# Notebook: a 72-residue minibinder on a MerR-type domain

## The surface being covered

The binder covered a largely greasy patch on the target, an HTH merR-type domain-containing protein from Bacteroidota. Proteins of the MerR family are typically DNA-binding transcription regulators. Methionine, phenylalanine, valine and isoleucine side chains formed the middle of the patch, and glutamates, a lysine, a histidine and a tyrosine lay around them. Every structure and every binding effect described here was computed; none was measured.

Target sequence: MRVGQLAEKTGVSRDTIRLYEQMEMLINITRPSEYNNYKDYANENVERIQMILTMKKFGLTLKECKYVLSVIENEEYDQGFHEEFILKKVKELDEKIKELQLLRGTFLNFLNMDCDKHSSKIDLDEIKNASINH

Starting binder sequence: FKKLAERLRNASEEEKVEIAREVFRERIRKHPSGSFVALFFVMGHFGDRSELAEEIFDEVFEEVMRELAERQ

Predicted complex (target, then binder):
């Protein structure tokens, strides 16, 4: 199929498809005509791009996506690398969770800045104006 | 994965669900740490239904992990 059809079927831009091609993440790309530079992308690239989009949704980098695609092609899945890969992703997620917890605590502290006259309120407009006018 | 890709391409949407259960069960039992590769592969073939493939995987994963824990 032409790049425009592949883009339509997968929902990604033509520039994104060319990036994946440049990174050697697509397969069976040919030039059936000598009269132009149009490329023909095999239909199986629809599933490959869908796999890439799913992996990115799970937080994989493009380099990591390329690794998974190579495992699928070569069926070299039974190595200690998979355990190391999973542990690396868990560590990255734990770090992000920790950062988000610190941010959450910071925002909760803003609520606890109320002067306690019983109601314990923060004047959000006043705090907001102070940070803007610096 | 080549034979699996052909099975999924030729399968009805109903057949894809059964193929996914079969594949996930086999891969999780054999190589639990490597089964994420099979998950992403099947999700790619499910297209807009990739969340269904993920739900099937989670269900099968819990089932298989319970079975393996009993056999230690």
């Amino acid at each position: 199929m032409r790049v425009g059809q592949l883009a339509e079927k997968t929902g990604v831009s033509r520039d994104t498809i060319r990036l994946y091609e440049q990174m050697e993440m697509l397969i069976n790309i040919t030039r059936p005509s000598e009269y132009n530079n149009y490329k023909d992308y095999a239909n199986e690239n629809v599933e490959r791009i869908q796999m890439i989009l799913t992996m990115k949704k799970f937080g994989l980098t493009l380099k990591e996506c390329k690794y998974v695609l190579s495992v699928i092609e070569n069926e070299e899945y039974d190595q200690g690398f998979h355990e190391e890969f999973i542990l690396k992703k868990v560590k990255e997620l734990d770090e992000k969770i920790k950062e988000l917890q610190l941010l959450r605590g910071t925002f909760l502290n803003f609520l606890n800045m109320d002067c306690d006259k019983h109601s314990s309120k923060i004047d959000l407009d006043e705090i907001k104006n102070a940070s803007i006018n610096h | 994965f080549k034979k699996l890709a052909e099975r999924l391409r030729n399968a009805s949407e109903e057949e894809k669900v059964e193929i996914a259960r079969e594949v996930f069960r086999e891969r999780i039992r054999k190589h639990p740490s490597g089964s994420f590769v099979a998950l992403f592969f099947v999700m790619g073939h499910f297209g807009d239904r990739s969340e269904l493939a993920e739900e099937i995987f989670d269900e099968v994963f819990e089932e298989v992990m319970r079975e393996l824990a009993e056999r230690q």

In the starting model, the binder's helix 3 crossed the middle of the patch. Its Phe40 sat among the target's Thr54, Met55, Phe58 and Leu60, while Phe41 met Met51 and Ile72. Phe36 lay against the target's His82, Phe85 and Ile86. At the edges, the binder's Phe1 covered the target's Ile72 and Glu75, and its Arg9 formed a salt bridge with Glu47. Each variant below was built on the current lead, the best design up to that point, and compared with it.

## The loop before helix 3 and its first turn

Our calculations indicated that His31Tyr and Glu54Arg, made together, were neutral toward complex formation with the target. Residue 31 sits in the loop before helix 3, and both the old histidine and the new tyrosine lay against the target's Tyr77. On helix 4, Arg54 kept the contact that Glu54 had made with the target's Phe58. One aromatic ring had replaced another, which may be why little changed at Tyr77. The starting design remained the lead.

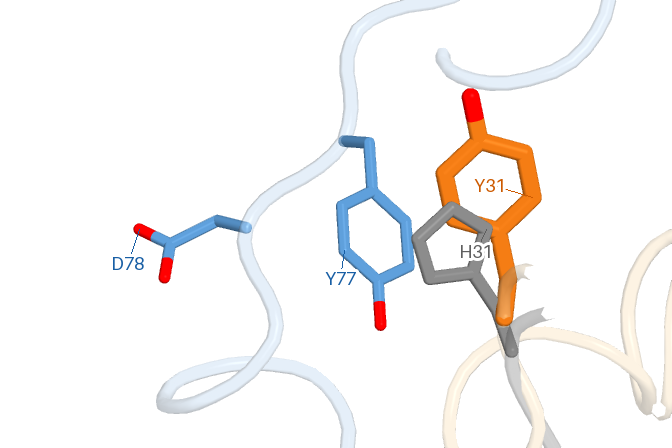
Close-up of His31Tyr, with the old side chain in gray, the new one in orange and the target's Tyr77 and Asp78 in blue. These views use one predicted model apiece and draw its polar contacts as dashes; the text follows the consensus of the predictions, so the two can differ.

The next variant carried Ser12Thr and Ser33Ala, and this binder was predicted to bind the target just like the current lead. Residue 12, in a loop, had no lasting target contact before or after. Residue 33, at the start of helix 3, only grazed the target's His82, Glu83 and Ile86 as serine, and as alanine it grazed Gln79 too. Both replacements were small changes at sites with little contact, which probably explains the result. The lead was unchanged.

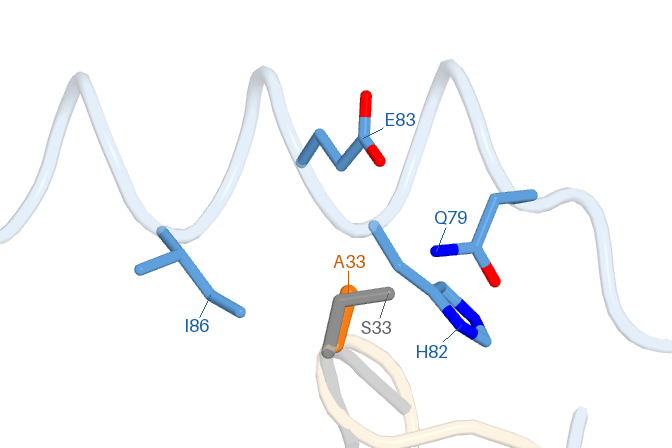
Close-up of Ser33Ala beside the target's Gln79, His82, Glu83 and Ile86.

## The middle of helix 3 and its neighbor on helix 4

With Val37Lys and Phe40Met in place, binding to the target was predicted to be far weaker than for the current lead. Val37 had covered the target's Val71 and Ile72, and Phe40 had filled the space between Thr54, Met55, Phe58 and Leu60. The model could not place either new side chain reliably, so no new contacts can be described. A charged lysine facing two greasy residues is a plausible cause, but the loss of the Phe40 ring was not tested separately here. The variant was set aside.

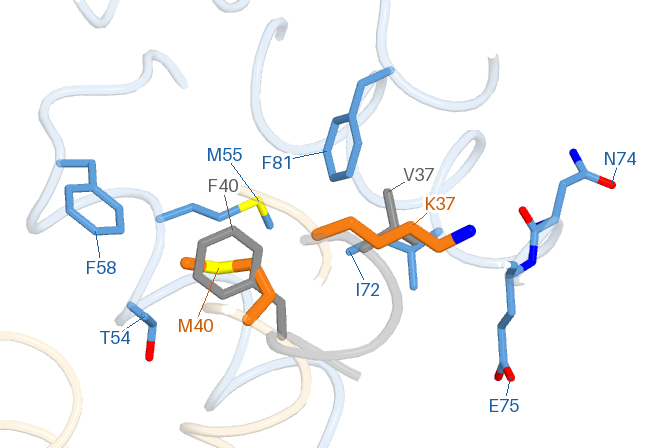
Close-up of Phe40Met and Val37Lys, with the target's Thr54, Met55, Phe58, Ile72, Asn74, Glu75 and Phe81.

Our calculations indicated that Glu54Ile, on helix 4, was neutral toward complex formation with the target. Glu54 had rested on the target's Phe58, whereas Ile54 only brushed it. Elsewhere, the binder's Arg27 gained a salt bridge with the target's Glu75 and a hydrogen bond to Tyr77, and Ser33 gained one to Gln79. Against that, the backbone bond from Phe1 to Glu75 was lost, as were the contacts of Phe36 with Ile86 and of Phe40 with Phe58. These gains and losses may have offset one another. The lead stayed as it was.

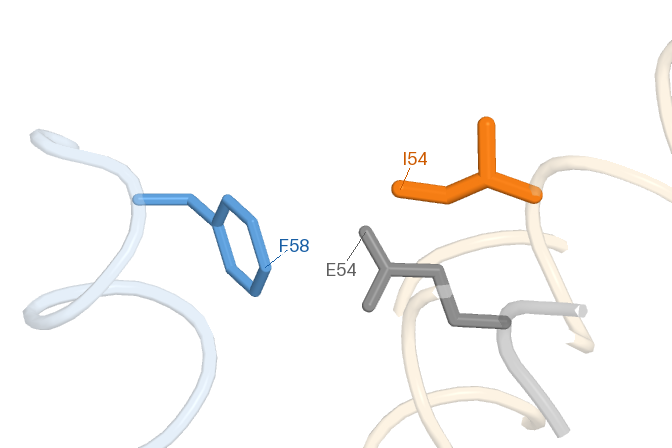
Close-up of Glu54Ile beside the target's Phe58.

Val37Leu came next, on its own, and the binder was predicted to hold the target just as the current lead did. Leu37 still covered the target's Val71 and Ile72, although Phe1 no longer lay against Glu75. Both side chains are greasy and similar in size, which suits this part of the patch and may account for the small effect. The lead was kept.

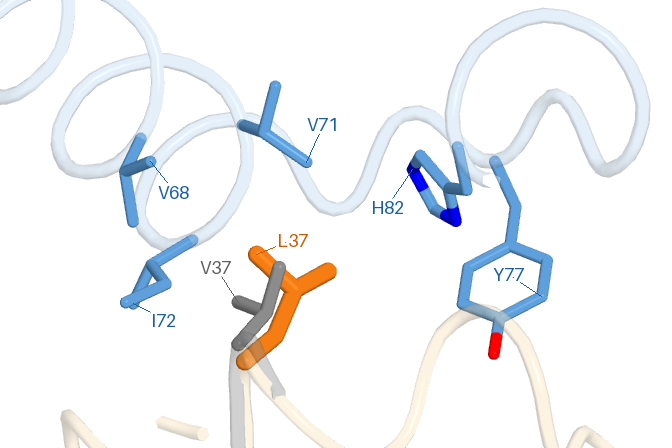
Close-up of Val37Leu among the target's Val68, Val71, Ile72, Tyr77 and His82.

## The far end of helix 3

With Gly47Thr in place, binding to the target was predicted to be about the same as for the current lead. Residue 47 is in the loop after helix 3, where glycine had only skimmed the target's Gln50. Threonine formed a hydrogen bond to that glutamine, but the added bond brought no predicted benefit. It may have been worth little at this edge. The replacement was not carried forward.

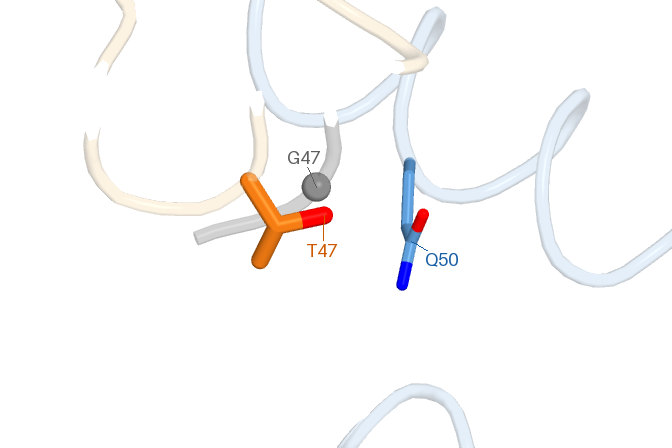
Close-up of Gly47Thr beside the target's Gln50.

Our calculations indicated that His45Phe, near the end of helix 3, favored complex formation with the target, by a plain margin. His45 had lain against the target's Glu47. Phe45 kept that contact and added one with Met51. A greasy ring meeting a greasy methionine is the likely reason, and the replacement was made alone, so the gain belongs to it. This variant became the current lead.

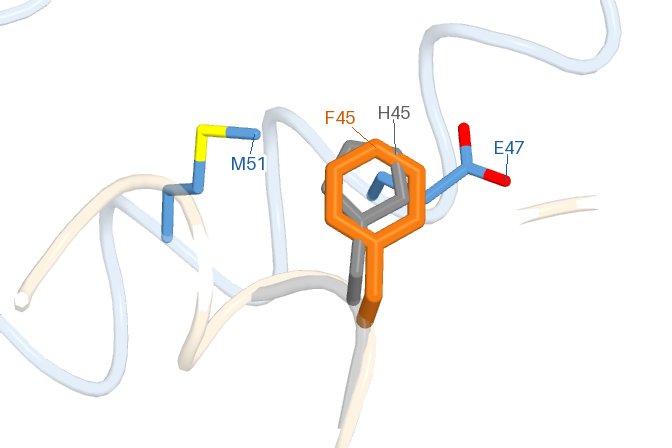
Close-up of His45Phe beside the target's Glu47 and Met51.

## The N-terminus and the aromatic core

The next variant combined Phe1Ile, Arg27Ile and Gly34Phe, and this binder was predicted to bind the target more loosely than the current lead. Phe1 had covered the target's Ile72 and Glu75 and bonded to Glu75 through its backbone. Arg27, on helix 2, had made a hydrogen bond to Tyr77, and Gly34 had just touched Tyr77 and His82. None of the new side chains could be placed with confidence, so the contacts don't show which replacement did the harm. The lead did not change.

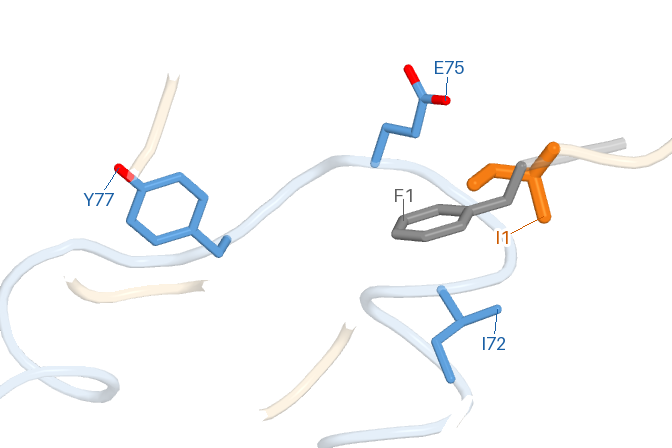
Close-up of Phe1Ile beside the target's Ile72, Glu75 and Tyr77.

With Met43Leu and Glu54Asp in place, binding to the target was predicted to be weaker than for the current lead. Leu43 kept both of Met43's contacts, with the target's Thr54 and Phe58. Asp54 only skimmed Phe58, where Glu54 had rested on it, and Arg27 gained a salt bridge with Glu75. Aspartate's shorter side chain may have contributed, but the two replacements were never separated. The lead held.

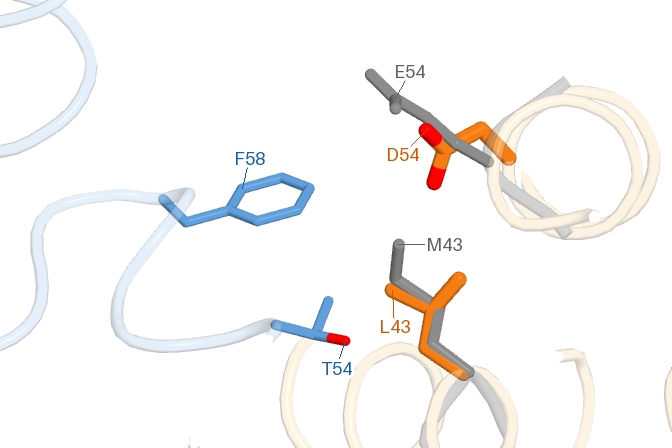
Close-up of Met43Leu and Glu54Asp beside the target's Thr54 and Phe58.

Our calculations indicated that Phe1Trp disfavored complex formation with the target. Trp1 still covered Ile72 and Glu75, but the backbone hydrogen bond to Glu75 was gone, and the binder's Phe45 had lost its contact with Met51. The bulkier side chain may have shifted the binder slightly. The lead stayed in place.

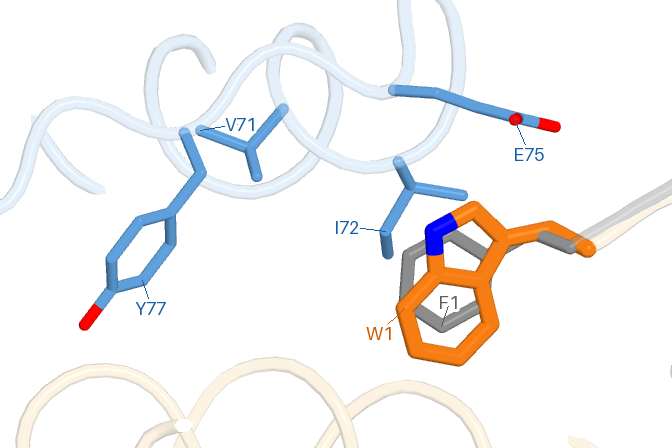
Close-up of Phe1Trp among the target's Val71, Ile72, Glu75 and Tyr77.

Phe1His, Phe40Leu and Glu54Met were then made together, and the binder was predicted to hold the target less tightly than the current lead. His1 kept only Ile72, without the backbone bond to Glu75. Leu40 kept Met55 and Val68 but lost Phe58 and Leu60, while Met54 still lay on Phe58. Phe36 also lost His82, and Phe45 lost Met51, although Val37 gained Tyr77. Leucine's smaller side chain could explain the thinner contact at residue 40, but this variant could not assign the blame. It was dropped.

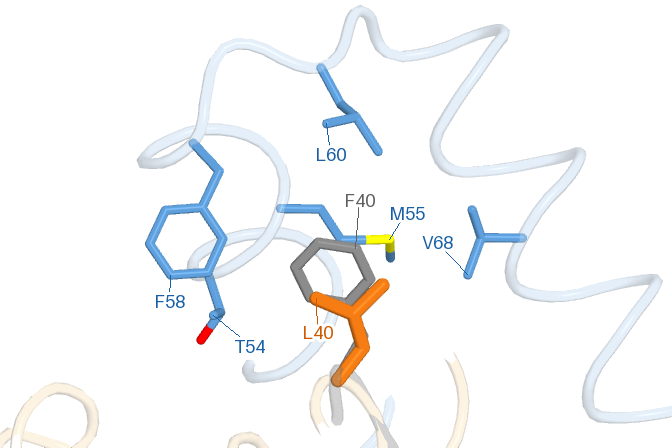
Close-up of Phe40Leu among the target's Thr54, Met55, Phe58, Leu60 and Val68.

With Phe1Asp in place, binding to the target was predicted to be about the same as for the current lead. Asp1 gave up the contact with Ile72 but kept the backbone hydrogen bond to Glu75. It also put a negative charge close to that glutamate, which would normally be unfavorable. The contacts don't explain why no penalty appeared. The lead was unchanged.

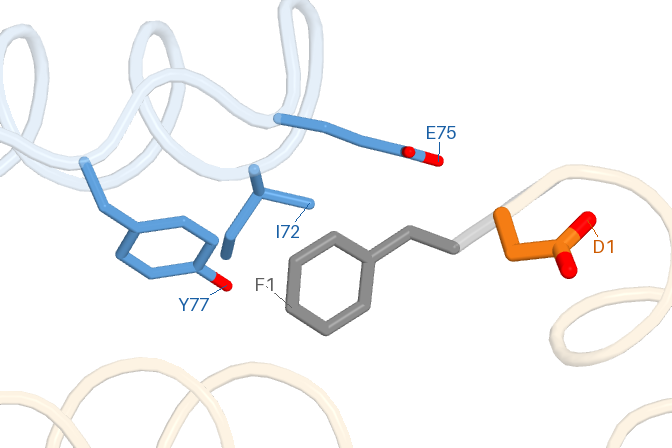
Close-up of Phe1Asp beside the target's Ile72, Glu75 and Tyr77.

Our calculations indicated that the trio Phe1Met, Val37Leu and Phe41Val disfavored complex formation with the target. Met1 touched Ile72 and Tyr77, and the backbone bond to Glu75 now came from the binder's Lys2. Leu37 moved from Val71 and Ile72 to Tyr77 and His82. Val41 still met Met51 and Ile72, but Phe40 lost Leu60 and Phe45 lost Met51. Valine's smaller size at residue 41 may have loosened the core, though the trio was not taken apart. The lead remained.

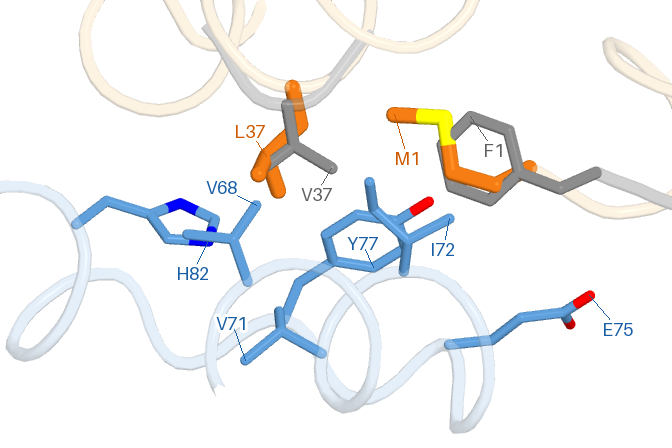
Close-up of Val37Leu and Phe1Met among the target's Val68, Val71, Ile72, Glu75, Tyr77 and His82.

Phe40Leu was next made alone, and the binder was predicted to bind the target more loosely than the current lead. Leu40 kept Met55 and Phe58 but lost Leu60 and Val68. Phe36, one turn earlier on the helix, lost its contacts with His82, Phe85 and Ile86. Leucine probably filled the space less well than the phenylalanine ring. The lead kept Phe40.

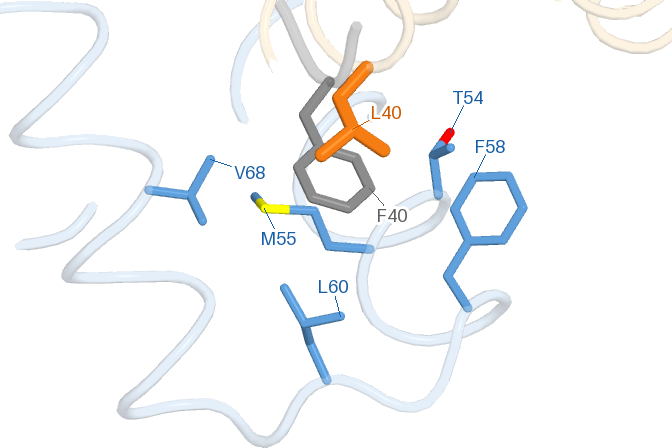
Close-up of Phe40Leu, made alone, among the target's Thr54, Met55, Phe58, Leu60 and Val68.

## Both ends of the helix 3 contact face

With Phe36Tyr and Met43Thr in place, binding to the target was predicted to be stronger than for the current lead, again by a plain margin. Tyr36 kept His82, Phe85 and Ile86 and added a hydrogen bond to His82. Thr43 gave up Phe58 but formed a hydrogen bond to Thr54. Around them, Leu39 came to rest on Phe58, Phe40 regained Thr54, and Glu54 formed a salt bridge with Lys57. Polar groups meeting polar partners at the rim may explain the gain, which belongs to the pair. This variant became the current lead.

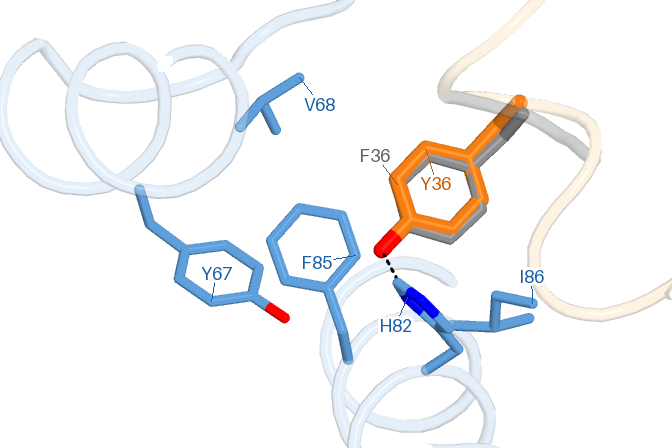
Close-up of Phe36Tyr among the target's Tyr67, Val68, His82, Phe85 and Ile86.

Our calculations indicated that Val37Ile and Thr43His, made together, disfavored complex formation with the target. Ile37 kept Val71 and Ile72 and added Val68 and His82, so its own contacts give no reason for the loss. His43 still touched Thr54 but no longer hydrogen-bonded to it. Nearby, Leu39 lost Phe58 and Glu51 lost its salt bridge with Lys57. The bulkier histidine may have disturbed that corner, but the pair was not separated. The lead stood.

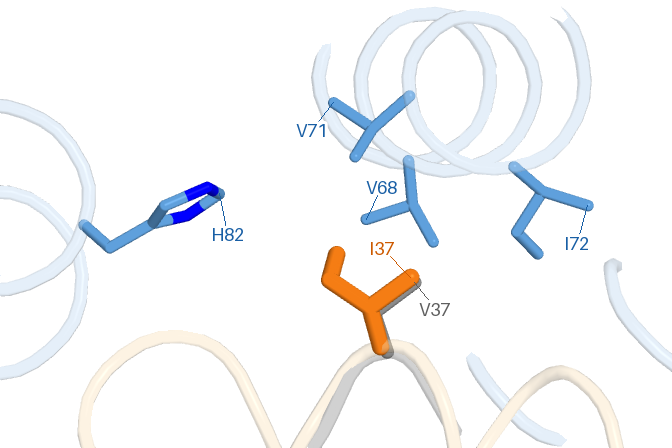
Close-up of Val37Ile among the target's Val68, Val71, Ile72 and His82.

Phe1Met, Glu18Arg and Val37Leu were then combined, and the binder was predicted to bind the target more tightly than the current lead, by a plain margin. Met1 kept everything Phe1 had offered: Ile72, Glu75 and the backbone bond to Glu75. Leu37 gave up Val71 but reached Tyr77 and His82 while holding Ile72. Arg27 gained a hydrogen bond to Tyr77 as Ser33 lost one. Arg18, on helix 2, had no lasting target contact. Leucine's reach may have helped, but the gain belongs to the trio, which became the current lead.

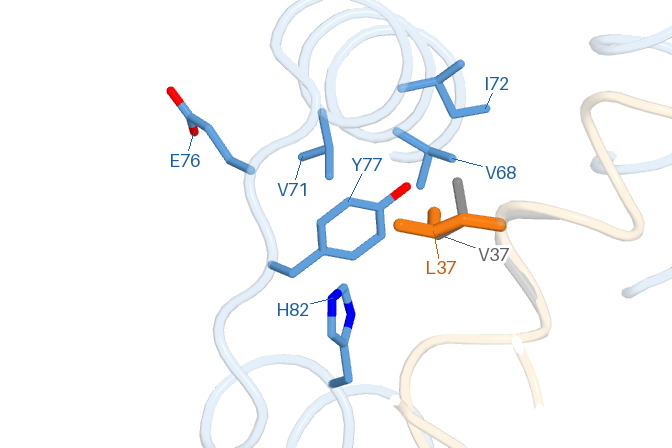
Close-up of Val37Leu among the target's Val68, Val71, Ile72, Glu76, Tyr77 and His82.

With Phe40Tyr in place, binding to the target was predicted to be far weaker than for the current lead. Tyr40 kept Met55 and Phe58 and met Phe81, but lost Thr54 and Leu60. Tyr36 lost its hydrogen bond to His82 and its contacts with His82 and Phe85. New contacts from Met1 and Arg27 to Tyr77, and a salt bridge from Lys30 to Asp78, did not make up for this. A polar hydroxyl in a greasy pocket is the likely problem. The variant was rejected.

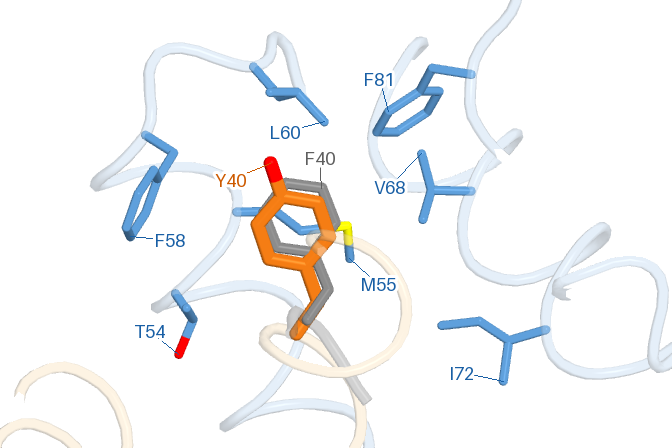
Close-up of Phe40Tyr among the target's Thr54, Met55, Phe58, Leu60, Val68, Ile72 and Phe81.

Our calculations indicated that Ser12Thr, now made alone, was neutral toward complex formation with the target. Neither side chain had a lasting target contact, which fits the lack of effect. The lead was retained.

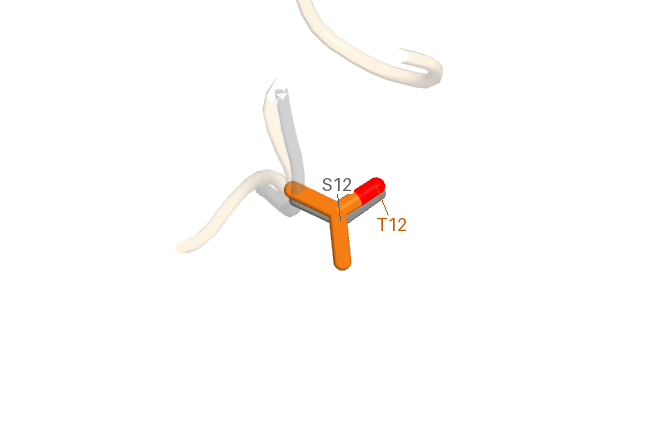
Close-up of Ser12Thr, with no target residue close enough to be drawn.

## The best design

The best design was therefore the variant that brought in Phe1Met, Glu18Arg and Val37Leu, on top of His45Phe, Phe36Tyr and Met43Thr. Its binding was predicted to be far stronger than that of the starting design.

Best binder sequence: MKKLAERLRNASEEEKVRIAREVFRERIRKHPSGSYLALFFVTGFFGDRSELAEEIFDEVFEEVMRELAERQ

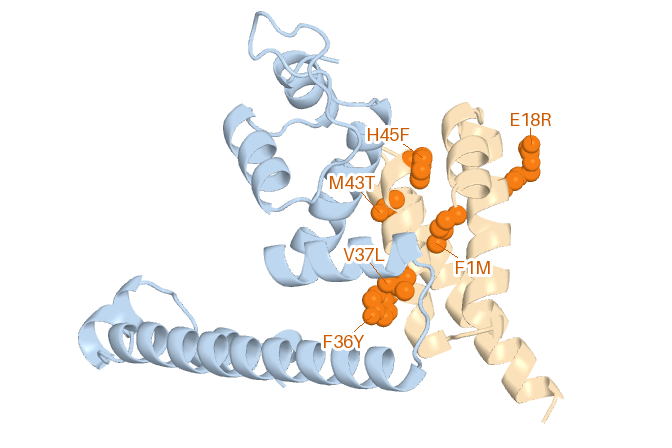
The whole complex of the best design, with the target in pale blue, the binder in pale orange and the side chains that differ from the start as orange spheres.

## What this target wants from a binder

The predictions favor a helix with a greasy, aromatic middle and selected polar contacts at its rim. Position 40 is the clearest case. It wants phenylalanine among the target's Thr54, Met55, Phe58 and Leu60, since leucine alone was predicted to weaken binding and tyrosine alone to weaken it greatly. Position 45 favors phenylalanine, which reaches Met51. Phe41 is best left in place, although its one replacement was tested only alongside others.

At position 37 the predictions favor a greasy side chain. Valine and leucine both served, isoleucine appeared only in a weaker pair, and lysine only in a much weaker one. Tyrosine at 36, facing His82, and threonine at 43, facing Thr54, came as a successful pair, so their separate worth is unknown.

Position 1 tolerates variety, and methionine is part of the best design. Tryptophan alone was predicted to hurt, while aspartate alone was neutral, so covering Ile72 there is not clearly essential. At position 54, near Phe58 and Lys57, isoleucine alone was neutral, but glutamate can also pair with Lys57 and is a sensible choice. Replacements at position 12, away from the target, offer little. The main things to avoid are a polar group or a smaller side chain at position 40 and, more tentatively, a charge at position 37.